Engineer: The target is the molybdopterin synthase sulfur carrier subunit from Actinomycetes: MVEIHYFAAARAAAGVSHEQIAAPATLGELLDTVAAEHSGTTEAGMNLGEVLDRCTFLVDGKNAERAATLTGATRVDVLPPFAGG

The starting design is a 93-residue minibinder: DVNETYSKGGVSLTIKGGKGLAILTLKVGKTIFIIKIFVEDPKSILKDAEDWFNTMVEAYEDGASMDTIKEFVRIFMKNLAEKHNVRVEVSHN

Co-folded model of the target and the binder:
């Protein structure tokens, strides 16, 4: 299990501040899973998948790309850029 | 000229500036970040700064570690510098 934490626009689109997800092999797979599981939108009408395409991610406090493995990971933080960007 | 302050709980952000320079003072718990943004019109960054303040409140209330907070500050400043095509300098105690 890994805990994913959403901030700013990602929190608005996900509709929750954090959740536990069964950890897939990679960060990209995790992001695809949560994007499919949430139907919320930001005030500007972006769904979570669209927001995630613009985000920076931390895996256990370290910047990571979609190809990063999640073996042994406990936490993912999702930080979108500024609104309107 | 700009002089704005946002505060909630253990997080505060003060924005002061005039032509050519905005100085942001971000306090998160006991840590104080001084951020110099070399922007011609400080009013152009006010919405970004408010959005950033709200995000820092979310992170602090979420119990993010100070190392995570410092990384968030670095990421936001990089994004702000790129968005506005300006130089940004960051320090903290």
């Amino acid at each position: 299990m890994v805990e994913i934490h959403y901030f700013a626009a990602a929190r608005a689109a996900a509709g929750v501040s954090h959740e536990q997800i069964a950890a897939p092999a990679t960060l990209g797979e995790l992001l695809d899973t949560v994007a499919a599981e949430h139907s919320g939108t930001t005030e500007a009408g972006m769904n979570l998948g669209e927001v995630l395409d613009r985000c920076t991610f931390l895996v256990d406090g370290k910047n990571a790309e979609r190809a990063a493995t999640l073996t042994g990971a406990t936490r993912v933080d999702v930080l979108p850029p500024f609104a309107g960007g | 000229d700009v002089n704005e302050t946002y505060s909630k709980g253990g997080v505060s952000l003060t924005i002061k500036g005039g032509k050519g320079l905005a100085i942001l003072t971000l306090k998160v718990g006991k840590t104080i970040f001084i951020i110099k943004i070399f922007v011609e019109d400080p009013k152009s960054i006010l919405k970004d700064a408010e959005d950033w303040f709200n995000t820092m409140v979310e992170a602090y209330e979420d119990g993010a570690s100070m190392d995570t907070i410092k990384e968030f500050v670095r990421i936001f400043m990089k994004n702000l510098a790129e968005k506005h095509n300006v130089r940004v300098e960051v320090s903290h105690n």

Where do they meet?

Analyst: Two binder helices lie across the target's strands and C-terminal tail. The target offers hydrophobic F7, L58, L79 and F82, alongside polar H5, R11, R75 and D77. Every structure and binding effect here is computed from a model of the interface, not measured.

Engineer: Which way does W52L, in the first helix, shift affinity?

Analyst: Probably neither way. Leucine gives up tryptophan's contact with target F82, and binder N79 also leaves that ring, apparently at little cost. The starting design remains the current lead.

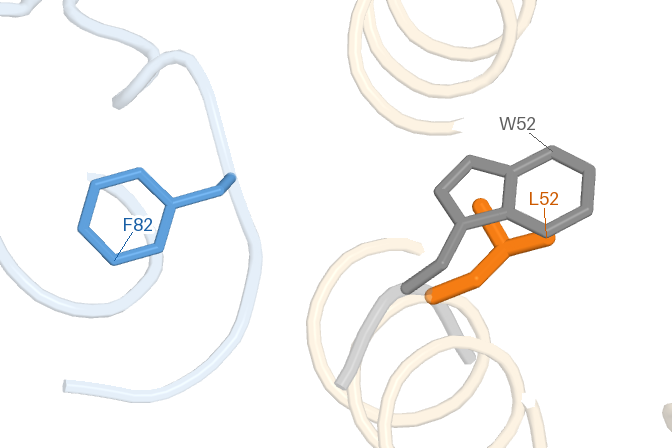
W52L beside target F82, with the old side chain gray, the new one orange and target residues blue. Throughout, dashed lines are the polar contacts of just the one model drawn; the description keeps to bonds found in a majority of the models.

Engineer: What is T68R, in the second helix, likely to do to binding?

Analyst: Likely diminish it. Threonine only grazes the target, whereas arginine forms a salt bridge with target D77 but presses against positively charged R75. Binder D62 also loses target H5 and F7. Repulsion and those losses may outweigh the bridge.

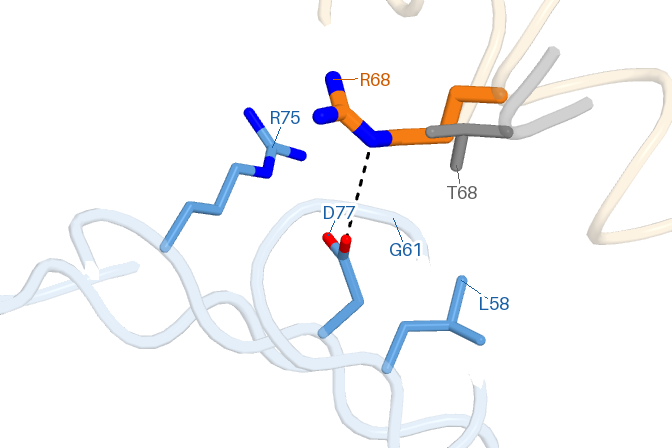
T68R with target L58, G61, R75 and D77.

Engineer: Does D51E/F72A, one substitution in each helix, make the binder stick better?

Analyst: Yes, predicted binding improves, and this becomes the current lead. The longer glutamate reaches target F82 and hydrogen-bonds to the backbone of A83. Alanine largely surrenders phenylalanine's contacts with target F7, L58, D77 and L79. Either the tail contact or the reduced bulk could be responsible.

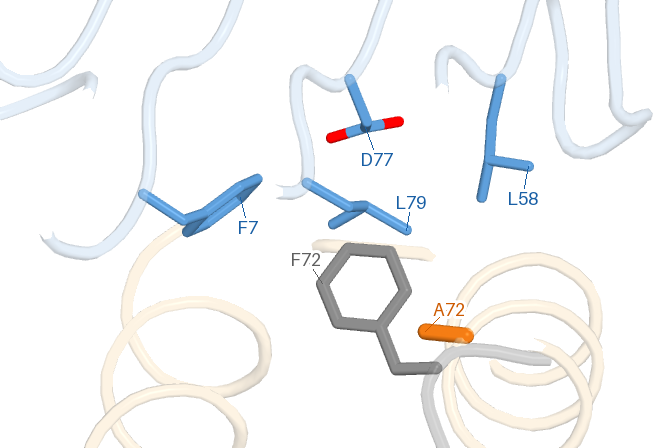
F72A with target F7, L58, D77 and L79.

Engineer: How does A64M, in the loop between the helices, change affinity?

Analyst: It probably raises it greatly, and the current lead takes it on. Alanine only brushes target R75, while methionine rests against F7 and D77, and binder D62 regains a salt bridge with target R75. The long, flexible side chain plausibly fills space that binder F72 vacated.

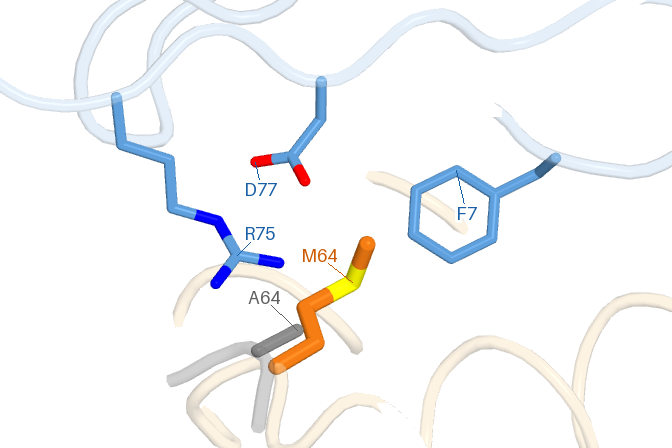
A64M with target F7, R75 and D77.

Engineer: In which direction does D62I/F76W, spanning both helices, move affinity?

Analyst: Sharply downward, by prediction. No reliable bound arrangement emerges, so the new contacts are unknown. In the current lead, D62 hydrogen-bonds to target H5 and pairs with R75, while binder F76 sits against target L79 and F82. Lost polarity, added bulk or both could be to blame.

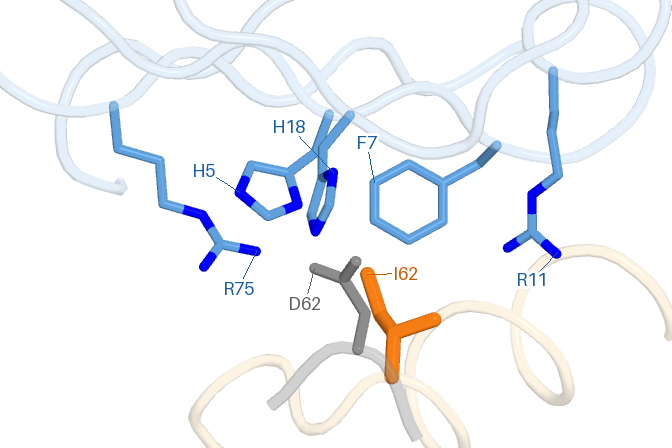
D62I with target H5, F7, R11, H18 and R75.

Engineer: What should I expect from T68Q?

Analyst: Much weaker predicted binding. Threonine fits against target G61, while glutamine merely skims it and nearby L58, D60, R75 and D77. Taken with T68R, this suggests the spot suits a short side chain.

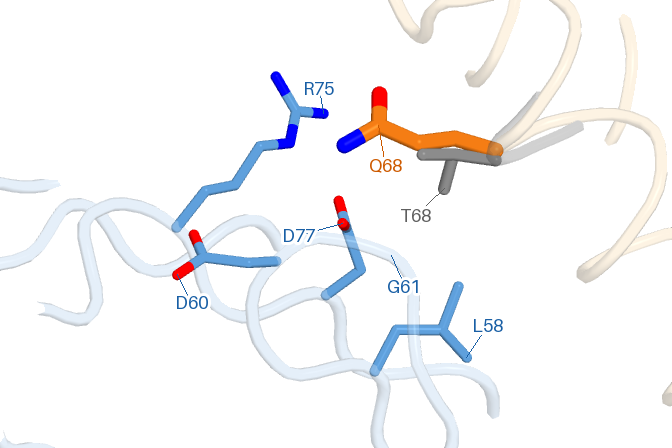
T68Q with target L58, D60, G61, R75 and D77.

Engineer: Does E71V/N79S, both in the second helix, tighten binding?

Analyst: No, predicted binding stays roughly where it is. Valine keeps glutamate's contact with target L58, and serine keeps asparagine's with F82. Binder A59 gains target F7 while binder E51 loses its hold on the tail. Neither substitution is kept.

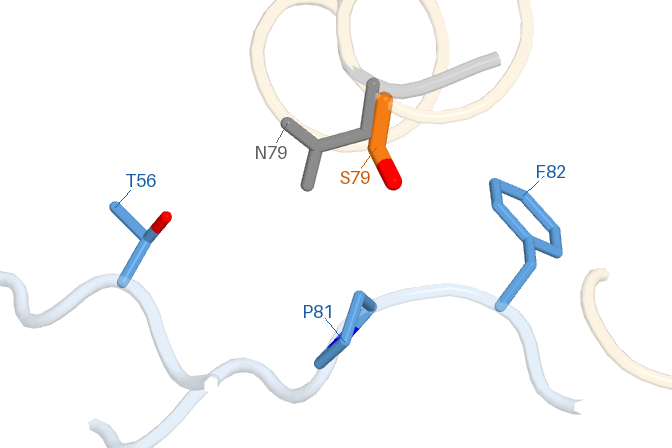
N79S with target T56, P81 and F82.

Engineer: How does D48Y/E51V, in the first helix, affect affinity?

Analyst: It probably lowers it. Tyrosine retains target F82 and adds A83, but valine trades F82 and the A83 backbone hydrogen bond for contact with P80. Valine's side chain cannot hydrogen-bond, which may contribute, as may binder E71 and I75 leaving target L58.

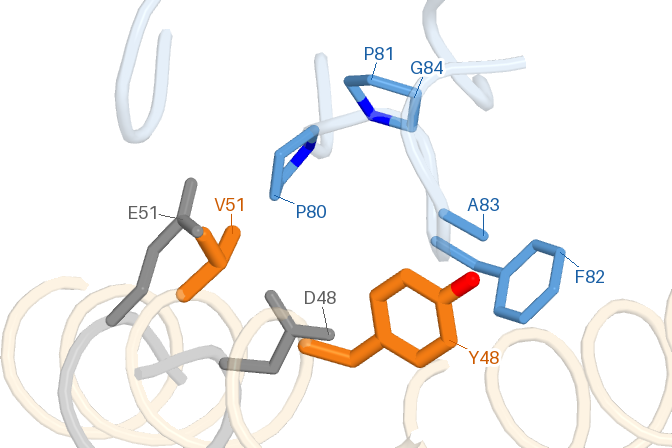
D48Y/E51V with target P80, P81, F82, A83 and G84.

Engineer: Which way does affinity go with D62I/L80G?

Analyst: Likely far down. Isoleucine still touches target H5 and F7 but lacks aspartate's hydrogen bond and salt bridge. Glycine nearly abandons leucine's contact with target F82 and may loosen the second helix. Their effects cannot be separated here.

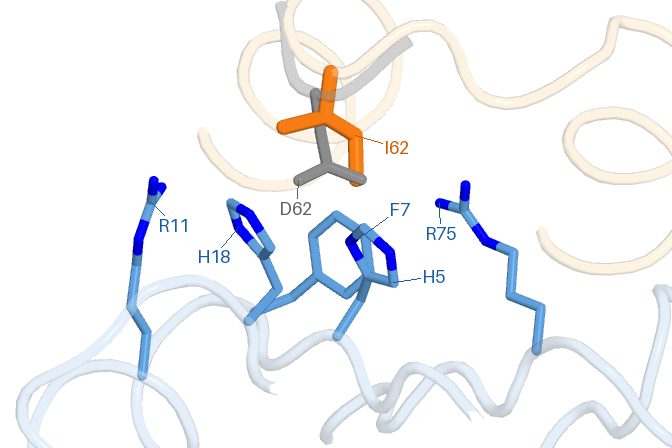
D62I with target H5, F7, R11, H18 and R75.

Engineer: What is E58D/K83F, one in each helix, likely to do?

Analyst: Likely weaken binding greatly. The shorter aspartate gains a salt bridge with target R11 but loses glutamate's hydrogen bond to the A8 backbone. Phenylalanine settles against target A83 and G84, which lysine only skims, while binder E51 loses the tail. The backbone bonds may matter more than the gains.

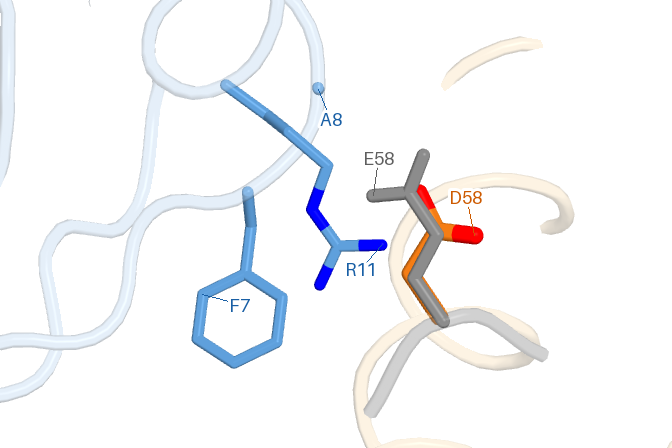
E58D with target F7, A8 and R11.

Engineer: Does W52F/F76L make the binder hold better?

Analyst: No, modelled binding is about the same, so the current lead stands. Both smaller side chains still meet target F82, though position 76 loses target L79. Keeping hydrophobic cover on F82 may be enough in this pairing.

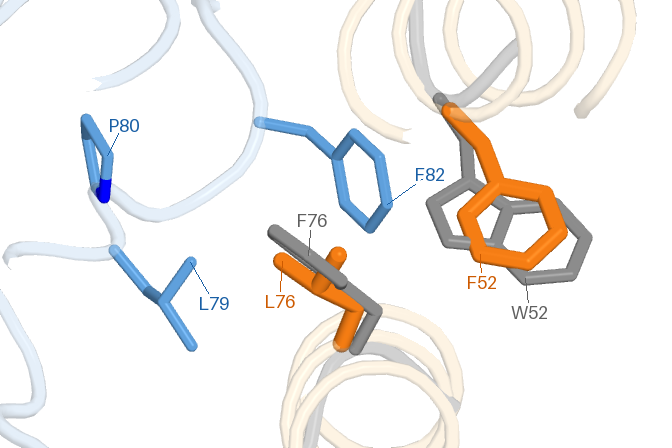
W52F/F76L with target L79, P80 and F82.

Engineer: How does D62Q/T68I change affinity?

Analyst: It probably lowers it steeply. Glutamine keeps the hydrogen bond to target H5 but, being neutral, loses the R75 salt bridge. Isoleucine meets target G61 as threonine does. The missing charge is a plausible cause, though extra bulk at 68 could contribute.

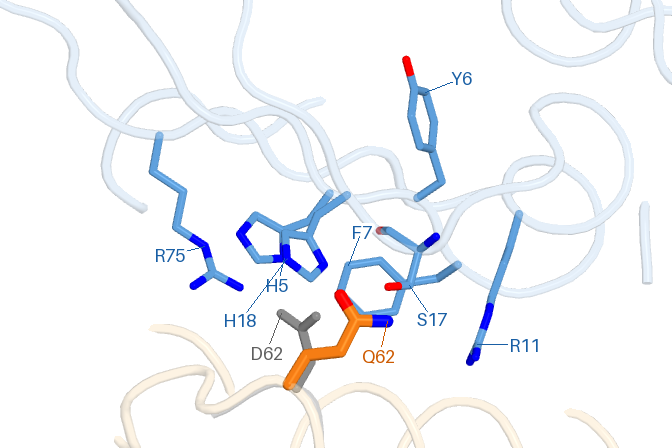
D62Q with target H5, F7, S17, R75 and their neighbours.

Engineer: Predict the direction for A72F/F76V, both in the second helix.

Analyst: Downward, with a large expected loss of affinity. The restored phenylalanine touches target L79, which position 76 gives up while keeping F82. Binder E51 loses the tail, and binder E71 loses target L58. Moving the bulk along the helix may alter how it seats.

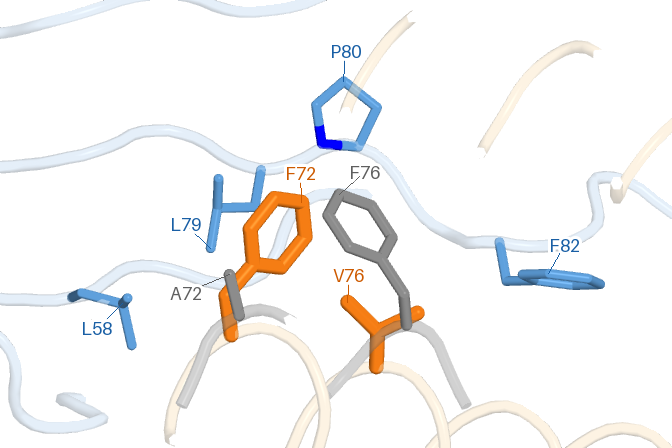
A72F/F76V with target L58, L79, P80 and F82.

Engineer: What is F76L/R87K likely to do to binding?

Analyst: Likely diminish it. Leucine loses target L79 and here only grazes P80 and F82, while loop position 87 makes no lasting contact either way. Thinner packing could explain it, but F76L is tolerated alongside W52F, so context seems to matter.

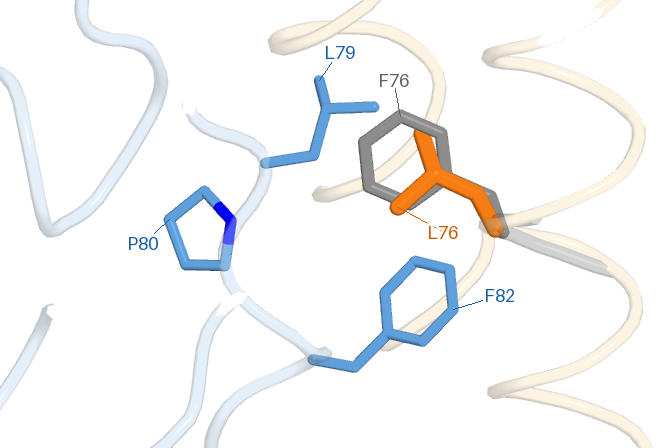
F76L with target L79, P80 and F82.

Engineer: Does E51V/D62M improve the grip?

Analyst: No, predicted binding is far worse. Valine stays against target F82 without the A83 backbone bond. Methionine lies against target H5, F7 and S17 without aspartate's hydrogen bond or salt bridge. Nonpolar contact seems a poor replacement for those polar links.

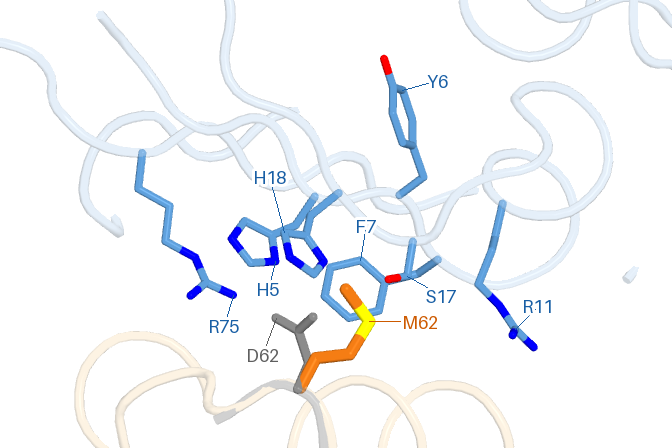
D62M with target H5, F7, S17, R75 and their neighbours.

Engineer: How does D62H alone change affinity?

Analyst: It probably cuts it severely. Histidine keeps target F7 but loses H5 and the R75 salt bridge. This variant isolates position 62 and suggests that a small, negatively charged side chain is needed, even with the target's acidic D77 nearby.

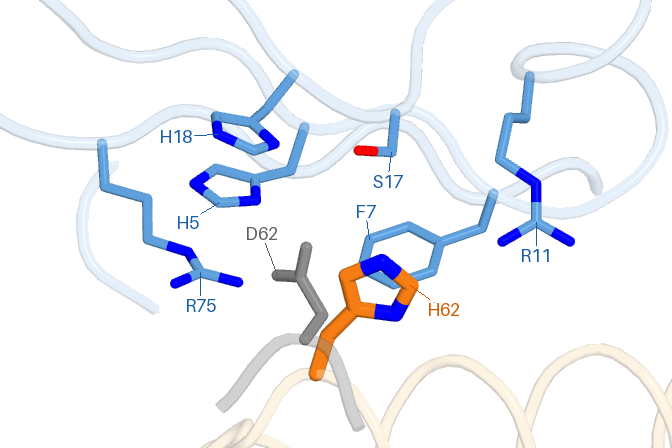
D62H with target H5, F7, R75 and their neighbours.

Engineer: Which way does W52F/E71V shift affinity?

Analyst: Upward; affinity likely rises, and this becomes the current lead. Phenylalanine keeps target F82 and valine keeps L58, so the contacts don't explain the gain. Valine may suit a leucine neighbour better than a charged glutamate does, but each substitution also appears in a neutral pair, and neither earns sole credit.

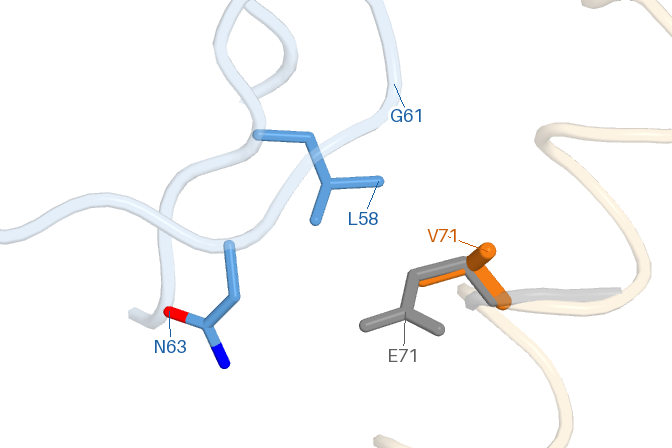
E71V with target L58, G61 and N63.

Engineer: What should E4Y/A22S, in the binder's first and third strands, do to binding?

Analyst: Likely nothing. Neither position engages the target steadily before or after. Binder D62 gains a salt bridge with target R11 without evident benefit, and the current lead stands.

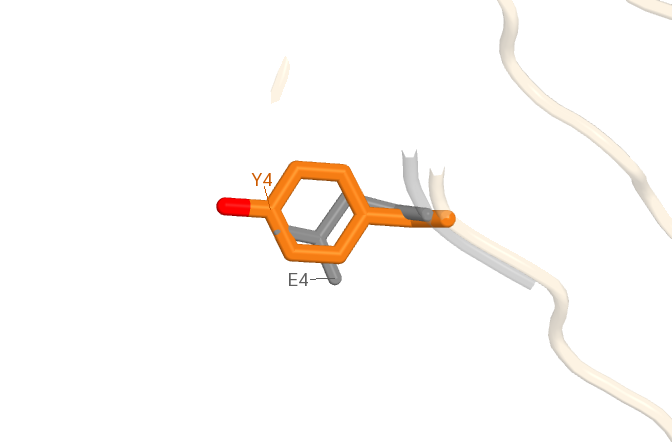
E4Y, with no target residue close enough to draw.

Engineer: Does T55I, in the first helix, make the binder stick better?

Analyst: No, expected binding stays about level. Threonine lightly brushes target F7 and A8, while isoleucine sits more firmly against A8. That apparently adds too little, and it is not kept.

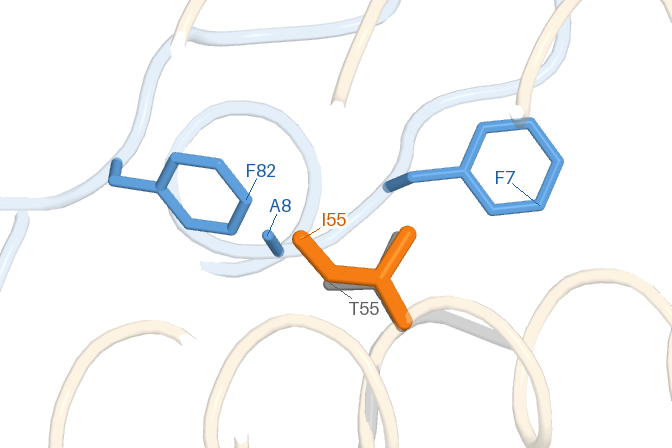
T55I with target F7, A8 and F82.

Engineer: Which design comes out best overall?

Analyst: The one carrying D51E/W52F/A64M/E71V/F72A, which has a confidently modelled interface and is predicted to bind far better than the start: DVNETYSKGGVSLTIKGGKGLAILTLKVGKTIFIIKIFVEDPKSILKDAEEFFNTMVEAYEDGMSMDTIKVAVRIFMKNLAEKHNVRVEVSHN

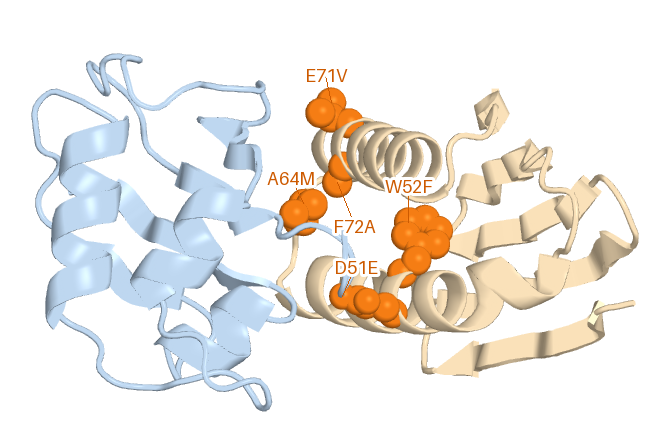
The final complex, with the target pale blue, the binder pale orange and side chains that differ from the start as orange spheres.

Engineer: So what does this target want from a binder?

Analyst: The predictions most clearly favor aspartate at binder position 62, engaging target H5 and R75, methionine at 64 against target F7 and D77, and compact threonine at 68 beside target G61. With less certainty, because the evidence comes from pairs, they favor glutamates at 51 and 58 that reach the target's backbone, small alanine at 72, valine at 71 against target L58, and hydrophobic binder residues F52, F76 and L80 around target F82.

They argue against removing the charge at 62 or placing long side chains at 68, and, more tentatively, against glycine at 80 or shifting aromatic bulk from 76 to 72.